# Side-chain recognition between a nanobody and a fructose transporter subunit

The target was the IIB subunit of a phosphotransferase system (PTS) fructose transporter from Psychromonas sp.

Target sequence: MSYKYLVYNLKDETKDHKMKKILAVTACTAGVAHTYMAAKILEKKAKERGLEIKVEKQGANGIDGRITQQDVEEASGIIFATDVGVTEMERFEGLVSVQGKVKDGIK

Starting nanobody (VHH) sequence: QVQLAESGGGLVQPGGSLRLSCSASGGTFNFKYLGWYRQAPGKQRELVASIIDIDDVDTNYADSVKGRFTISRDNVEKRVYLEMNNLKPEDTAVYYCNAADSDGEYWGQGTQVTVSS

Here is the predicted structure of the unmutated complex.
């Protein structure tokens, strides 16, 4: 599933035609590089649709770009581009979400 | 199988310069991600600089090294470089070369950089 499709589906699921900010988490078993590659692609796809995005990368080095409570309060929804479980997943309870894999975007 | 090897580390005085090199062997050199990471004792490994070459080439640096460090690549020689200028004691760490394509991620063994009087 292309990341273009993930952004499109999130917008459709929120029913929010005023959607301005979204979140994402990238998490991968292969280490750290794939999470950064995935984050870059998500940022590009969100920019193409005029959306602000914040991407948290979870990998072997820990968390980079940690999503804060304020980010959650400001966001319309979240994309999980993950091959493994998300650390501190409870932060995102209640957000409209879509799910994909890291590998689906970096190929 | 791709193998990465770092070189160019050593002892240098504050304000000095070093150039790290990372050689790749045992495969094609067509990585979409190239990075330098560092790890100081008792700290997590952190990104220093990266090149991401997916649709366009995007170069990124940690805030602590921006303006002082430069990452580059040489596809003919199958090398990645980190030019480090105006070195500070805080730059002391083991530096690791990292490369990835859509199928795999590879790491070098690390090279020690020590910035001390």
């Amino acid at each position: 599933m292309s990341y273009k499709y993930l952004v499109y589906n999130l917008k459709d699921e929120t029913k929010d035609h005023k959607m301005k900010k979204i979140l994402a988490v990238t998490a991968c078993t292969a280490g750290v590089a794939h999470t950064y590659m995935a984050a870059k692609i998500l940022e590009k796809k969100a920019k193409e649709r005029g959306l602000e995005i914040k991407v948290e990368k979870q990998g072997a080095n820990g968390i980079d770009g940690r999503i804060t409570q304020q980010d959650v309060e400001e966001a319309s929804g979240i994309i999980f581009a993950t091959d493994v479980g998300v650390t501190e997943m409870e932060r995102f309870e209640g957000l409209v979400s879509v799910q994909g894999k890291v590998k689906d975007g970096i190929k | 199988q791709v193998q990465l090897a770092e070189s160019g580390g050593g002892l240098v005085q504050p304000g000095g310069s070093l150039r790290l090199s990372c050689s790749a062997s045992g495969g094609t050199f067509n990585f979409k991600y190239l990075g330098w990471y560092r790890q100081a004792p008792g700290k997590q490994r952190e990104l220093v600089a990266s090149i991401i070459d997916i649709d366009d080439v995007d170069t990124n640096y940690a805030d602590s090294v921006k303006g002082r460090f430069t990452i580059s690549r040489d596809n003919v020689e199958k090398r990645v470089y980190l030019e480090m200028n105006n070195l500070k004691p805080e730059d002391t760490a083991v530096y690791y070369c990292n490369a990835a394509d859509s199928d795999g991620e590879y790491w070098g063994q690390g090279t020690q950089v020590t910035v001390s009087s």

The site on the target comprised a helical stretch from V32 to K44, the preceding loop residues A30 and G31, a loop at N61 to I63, and K103, I106 and K107 near the C terminus. Numbering is sequential along each chain and follows no antibody scheme.

Each trial was built on and compared with the best design so far, called the reference. All structures and changes in binding were computed, not measured.

## CDR1 and the target helix

Trial 1 introduced N30D/K32Y into the binder's CDR1, where N30 had no stable contact and K32 lay against target M37. The variant ranked far lower. Y32 reached target M37 and I106, but binder Y33 left target Y36, binder I54 left M37, and binder R45 lost its hydrogen bond to target N61. The ring may have displaced the binder, although the new charge could also have contributed.

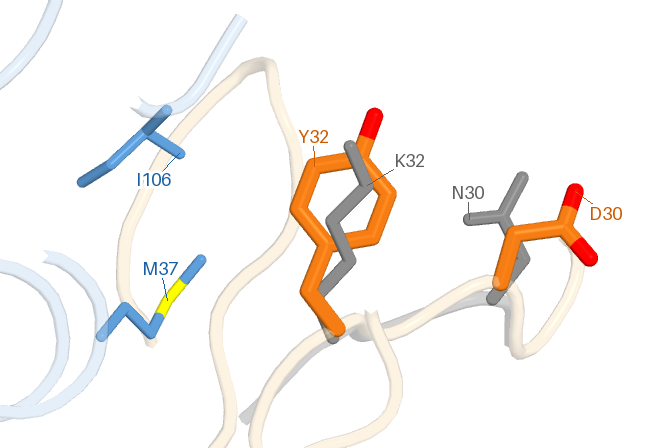
K32Y and N30D near target M37 and I106, with old side chains in gray, new ones in orange and target residues in blue. The close-ups each come from a single predicted structure, whose polar contacts are dashed; only those that persist from model to model count as bonds in the text.

Trial 2 made Y33D/D103E. Binder Y33 had covered target A33, Y36 and M37, while binder D103 only grazed target H34 and K107. Predicted binding was much worse, and the complex could not be modelled reliably. Placing a carboxylate on a nonpolar patch was a plausible cause, though untested alone.

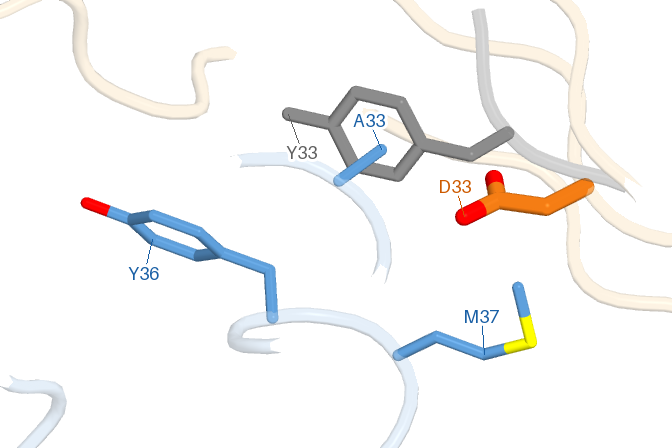
Y33D with target A33, Y36 and M37.

## CDR3 between the helix and the C terminus

In trial 3, A100N/E105V replaced an alanine that lightly touched target A33, H34 and M37, and a glutamate that lay against target G31 and A33 and hydrogen-bonded to the backbone of V32 and A33. The pair was computed to be highly unfavorable. No dependable binding geometry emerged. Backbone NH groups exposed at the start of a helix suit a carboxylate, so losing the glutamate may have mattered, as may crowding by N100.

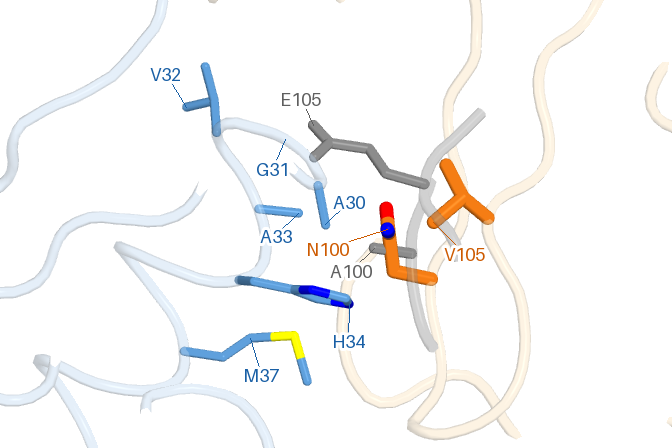
E105V and A100N with target A30 to H34 and M37.

Trial 4 tested S102V/G104N. Binder S102 had rested on target K107, and binder G104 had brushed target H34. The design ranked higher and became the reference. V102 kept the K107 contact and made a backbone hydrogen bond to H34, while N104 remained marginal. The salt bridge to target K44 passed from binder D56 to D55. Either substitution might have steadied CDR3, since both restrict backbone freedom.

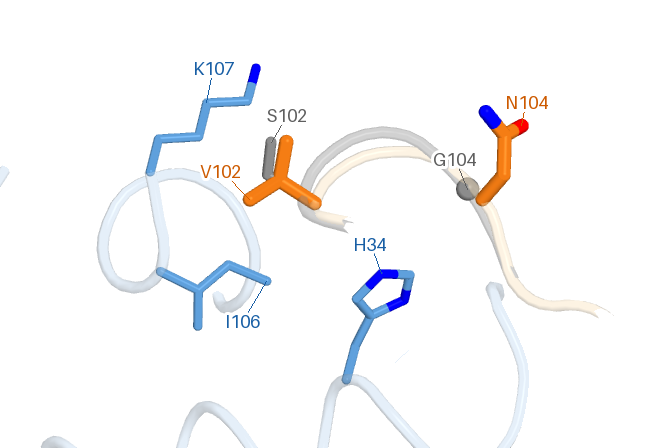
S102V and G104N with target H34, I106 and K107.

Trial 5, D58E/V102S, lengthened the aspartate salt-bridged to target K40 and removed the valine contacting target H34 and K107. Predicted binding was essentially unchanged. E58 kept the bridge, and S102 touched K107 and hydrogen-bonded to the backbone of target I106. Valine thus seemed dispensable here, hinting that N104 had contributed to the earlier gain.

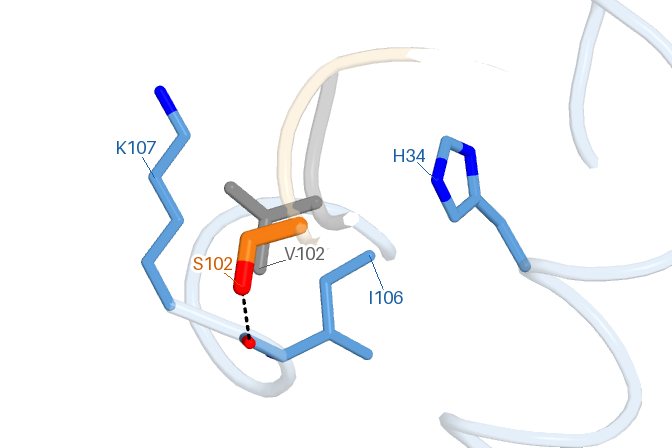
V102S with target H34, I106 and K107.

Trial 6 made E105R alone, replacing the glutamate that fitted against target G31, V32 and A33 and bonded to the helix backbone. This was expected to reduce affinity sharply. R105 lay against target A30 and G31 without those hydrogen bonds, and binder W107 parted from target V32. Neither arginine nor valine can cap backbone NH groups with its side chain, which probably links this result to trial 3.

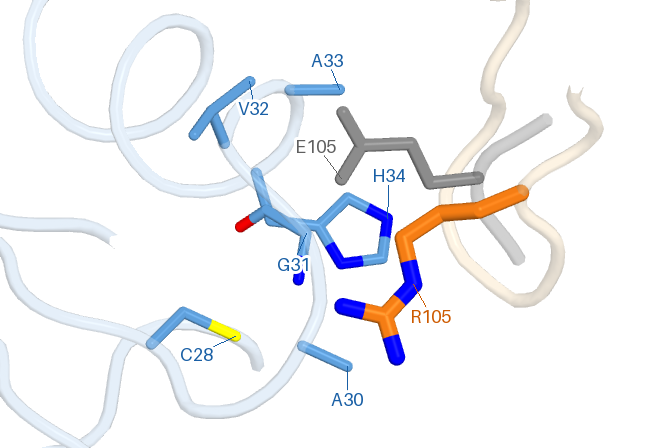
E105R with target C28 and A30 to H34.

## CDR2 and the helix lysines

Trial 7 isolated D58E, at the aspartate that touched and paired with target K40. The ranking hardly moved. E58 preserved both interactions, and binder I52 and D56 gained polar contacts with K40, as they had in trial 5. The flexible lysine apparently accommodated either acid, with no net benefit from the added contacts.

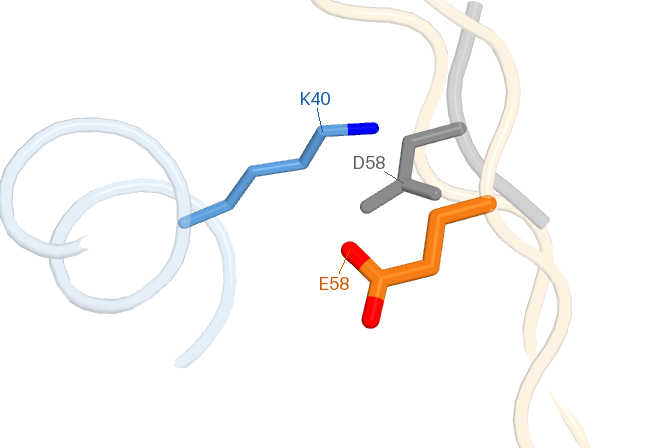
D58E with target K40.

In trial 8, D56S removed a carboxylate that only skimmed target K44. The substitution was computed to be neutral. S56 found no lasting partner, suggesting that the position contributed little in this background.

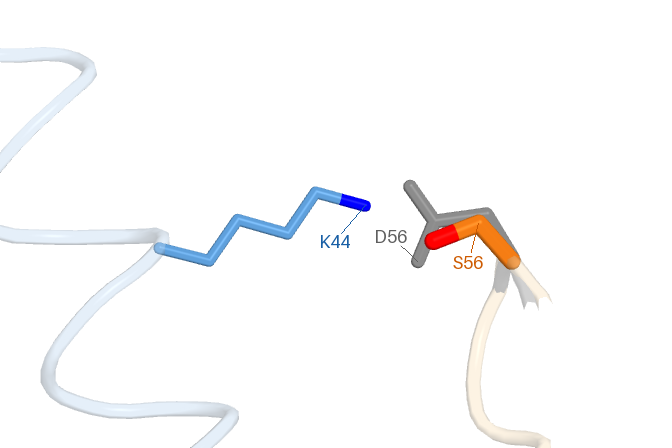
D56S with target K44.

Trial 9, D56N/D103S, changed the same aspartate along with binder D103, whose backbone had hydrogen-bonded to target K103. The variant ranked about level with the reference. The backbones of binder I52, I54 and N56 bonded to target K40, while S103 lost the K103 bond and merely grazed target H34. Gains and losses may have cancelled, and the trial 4 design remained the reference.

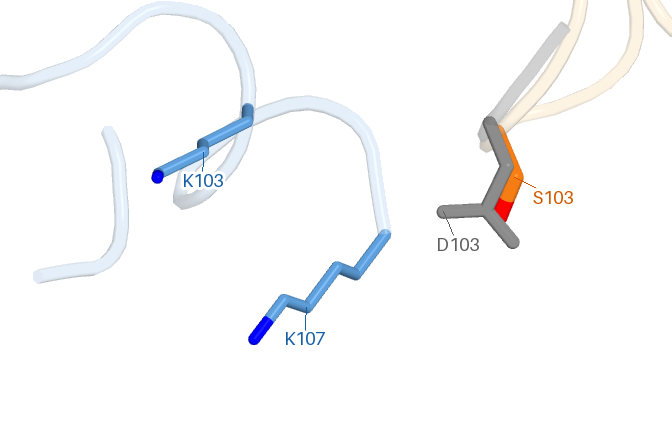
D103S with target K103 and K107.

## The nonpolar face of the helix

Trial 10 applied Y33L to the binder ring covering target A33, Y36 and M37. Little change in affinity was expected. L33 retained A33 and M37 but not Y36, and salt bridges rearranged around target K44 and K103. An aliphatic side chain therefore appeared sufficient for this patch.

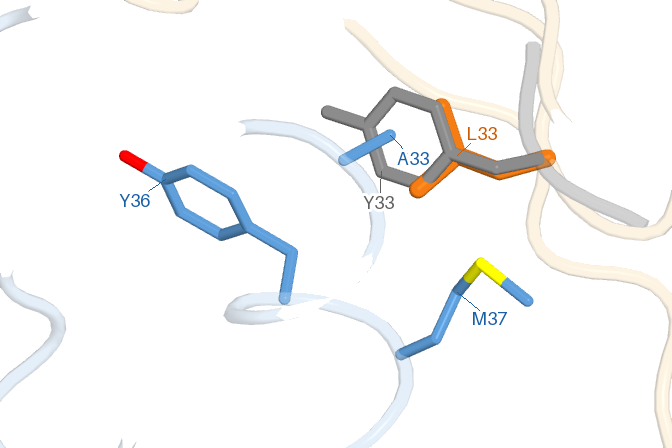
Y33L with target A33, Y36 and M37.

Trial 11, Y33F, removed only the hydroxyl from that same tyrosine. The design was predicted to bind better and became the reference. F33 covered the same target residues, and framework Q44 gained contact with target N61. The local contacts did not explain the improvement, but phenylalanine may have preserved the fit while avoiding the cost of desolvating a hydroxyl.

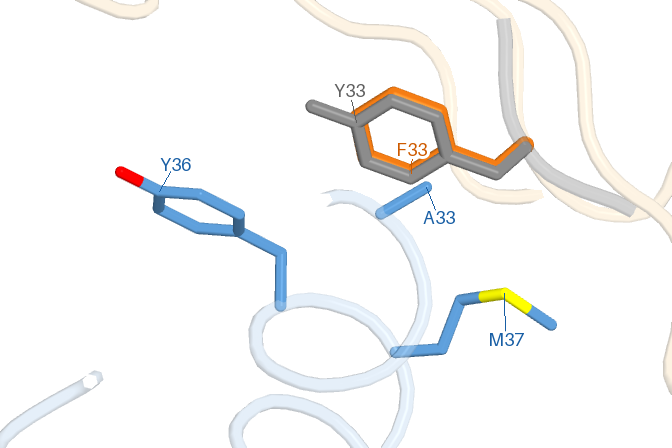
Y33F with target A33, Y36 and M37.

## CDR2 and CDR3 along the helix

Trial 12 combined D56S/N98D. Binder D56 now had no persistent contact, and binder N98 only brushed target A33. The pair was computed to be favorable and was carried forward. S56 hydrogen-bonded to target K44, D98 stayed peripheral, and binder Q44 reached target G62. The new bond may have helped, but D56S had been neutral in trial 8, so the gain could have depended on D98 or on the F33 background.

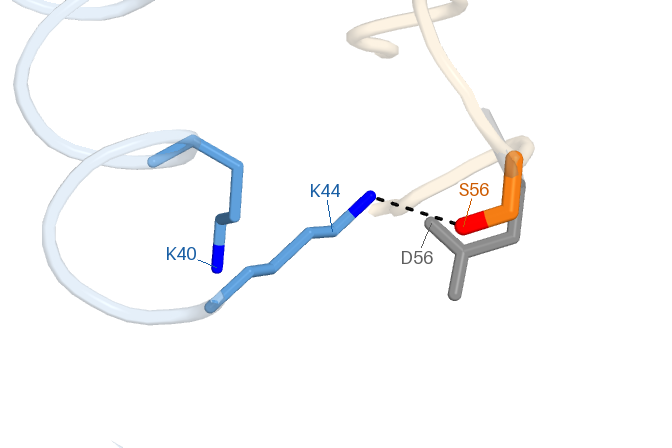
D56S with target K40 and K44.

Trial 13 made S56D/D58E. Binder S56 had hydrogen-bonded to target K44, while binder D58 lay against target K40 and formed a salt bridge with K44. The variant ranked lower. D56 made no stable contact, E58 scarcely reached K40, binder N60 lost its bond to K40, and binder R45 left target N61. Both acids had been tolerated earlier, which suggested that the polar network had become more selective about geometry.

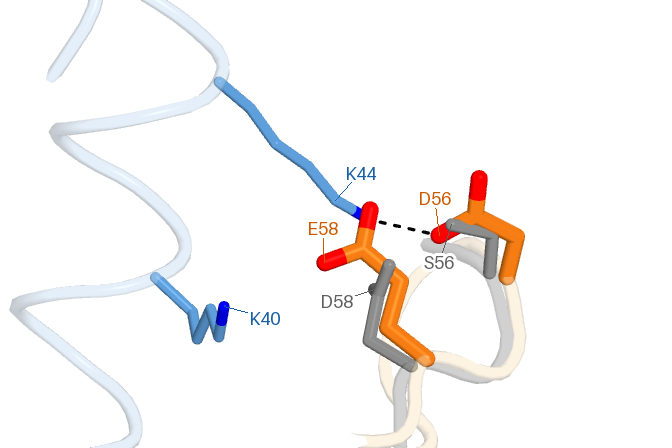
D58E and S56D with target K40 and K44.

In trial 14, S56R/D101N replaced the serine bonded to target K44 and an aspartate whose backbone bonded to target H34. Predicted affinity stayed about the same. R56 brought a like charge near K44, N101 kept the H34 bond, and binder K32 left target M37. A main-chain bond can survive a side-chain change, and solvent may have screened the repulsion.

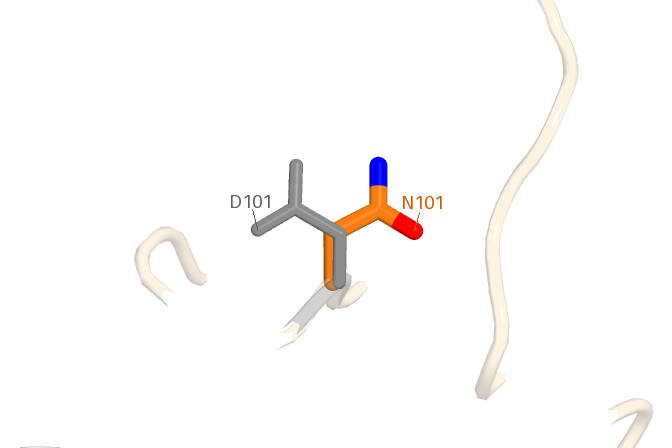
D101N, with no target residue close enough to be drawn.

Trial 15, I52V, shortened a side chain resting on target M37 and K40. The result ranked alongside the reference, which was retained. V52 made only glancing contact with both, and binder K32 again lost M37. The extra methyl group of isoleucine seemed to add little.

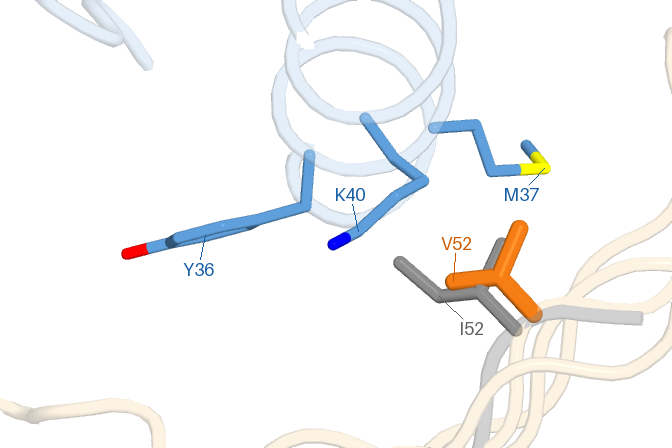
I52V with target Y36, M37 and K40.

## The surface from target M37 to K107

Trial 16 introduced D98A/V102R. Binder D98 had grazed target A33, while binder V102 touched target I106 and K107 and bonded through its backbone to target H34. The variant was predicted to bind far worse. R102 kept those contacts and added a bond to the I106 backbone, whereas A98 had no steady partner. Despite other new contacts, binder Q44 lost its hydrogen bonds to the backbone of target N61 and I63 and its contact with G62. That loss, or added positive charge facing a lysine-rich site, may have outweighed the gains.

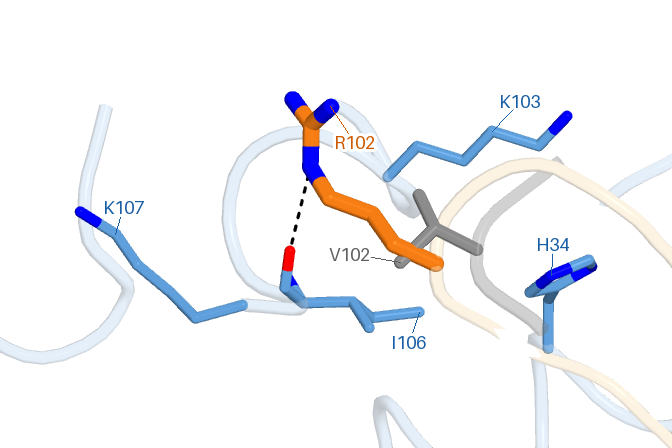
V102R with target H34, K103, I106 and K107.

Trial 17 tested F33L/I54Y. Binder F33 had lain on target A33 and M37, and binder I54 on target M37 and I41. The pair was expected to reduce affinity. Both new residues kept those partners, and Y54 also reached target I106 and bonded to the backbone of G105 and K107. Binder Q44, however, lost its packing against target N61 and G62. The tyrosine may have tilted the binder, or leucine may simply have given up the advantage of phenylalanine.

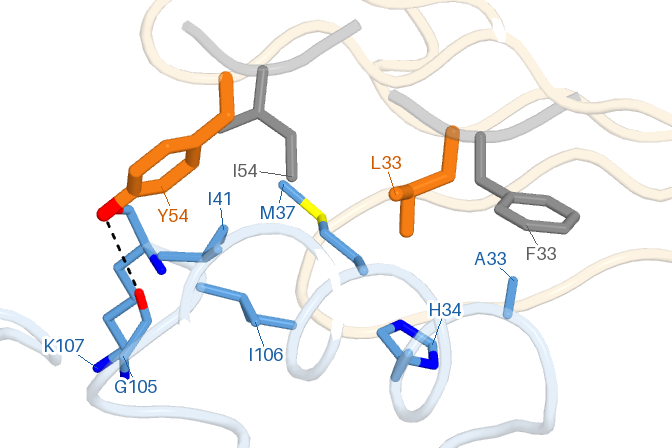
I54Y and F33L with target A33, H34, M37, I41 and G105 to K107.

Trial 18, K32V/V102F, replaced the lysine lying on target M37 and the valine contacting target H34, I106 and K107. It was computed to be unfavorable. Both new side chains touched M37, and F102 retained I106 and K107 but lost the backbone bond to H34. Binder D103 switched from target K103 to K107, while binder D58 and N60 lost their links to target K44 and K40, respectively. The bulkier ring may have shifted the interface, although its effect was not separated from that of K32V.

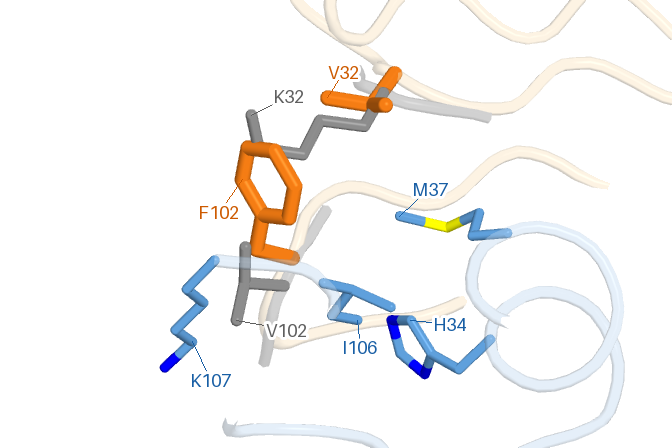
V102F and K32V with target H34, M37, I106 and K107.

## The interface as a whole

The best design was that of trial 12, carrying Y33F/D56S/N98D/S102V/G104N. It ranked far higher than the starting nanobody, and its interface was modelled with confidence.

Final sequence: QVQLAESGGGLVQPGGSLRLSCSASGGTFNFKFLGWYRQAPGKQRELVASIIDIDSVDTNYADSVKGRFTISRDNVEKRVYLEMNNLKPEDTAVYYCDAADVDNEYWGQGTQVTVSS

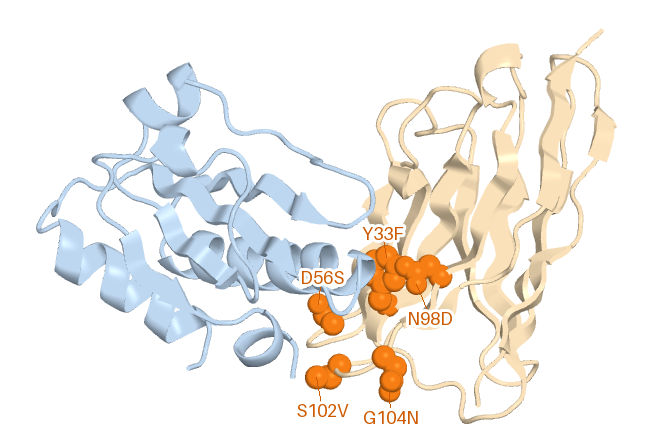
The whole final complex, with the target in pale blue, the binder in pale orange and side chains that differ from the start as orange spheres.

The predictions favored a glutamate at binder position 105, capping the helix at target V32 and A33, and a nonpolar residue at binder position 33, where phenylalanine was the best of those tried. Binder Y37, L47, I52, I54 and W107 supplied further packing along the helix, while framework Q44 and R45 held the loop around target N61.

Around this core, the favored arrangement placed the short polar side chains of binder S56, D58 and N60 by target K40 and K44, and binder D103 by target K103, although several of these positions tolerated alternatives. CDR3 met target H34 through its backbone and fared best with a small residue, valine or serine, at position 102. Binder D98 and N104 belonged to favorable pairs despite little direct contact.

The predictions argued against replacing binder E105 and, with the caution due to paired substitutions, against an acid at binder position 33 or larger side chains at 32, 54 and 102. Added local contacts often accompanied a lower ranking when others were lost across the interface.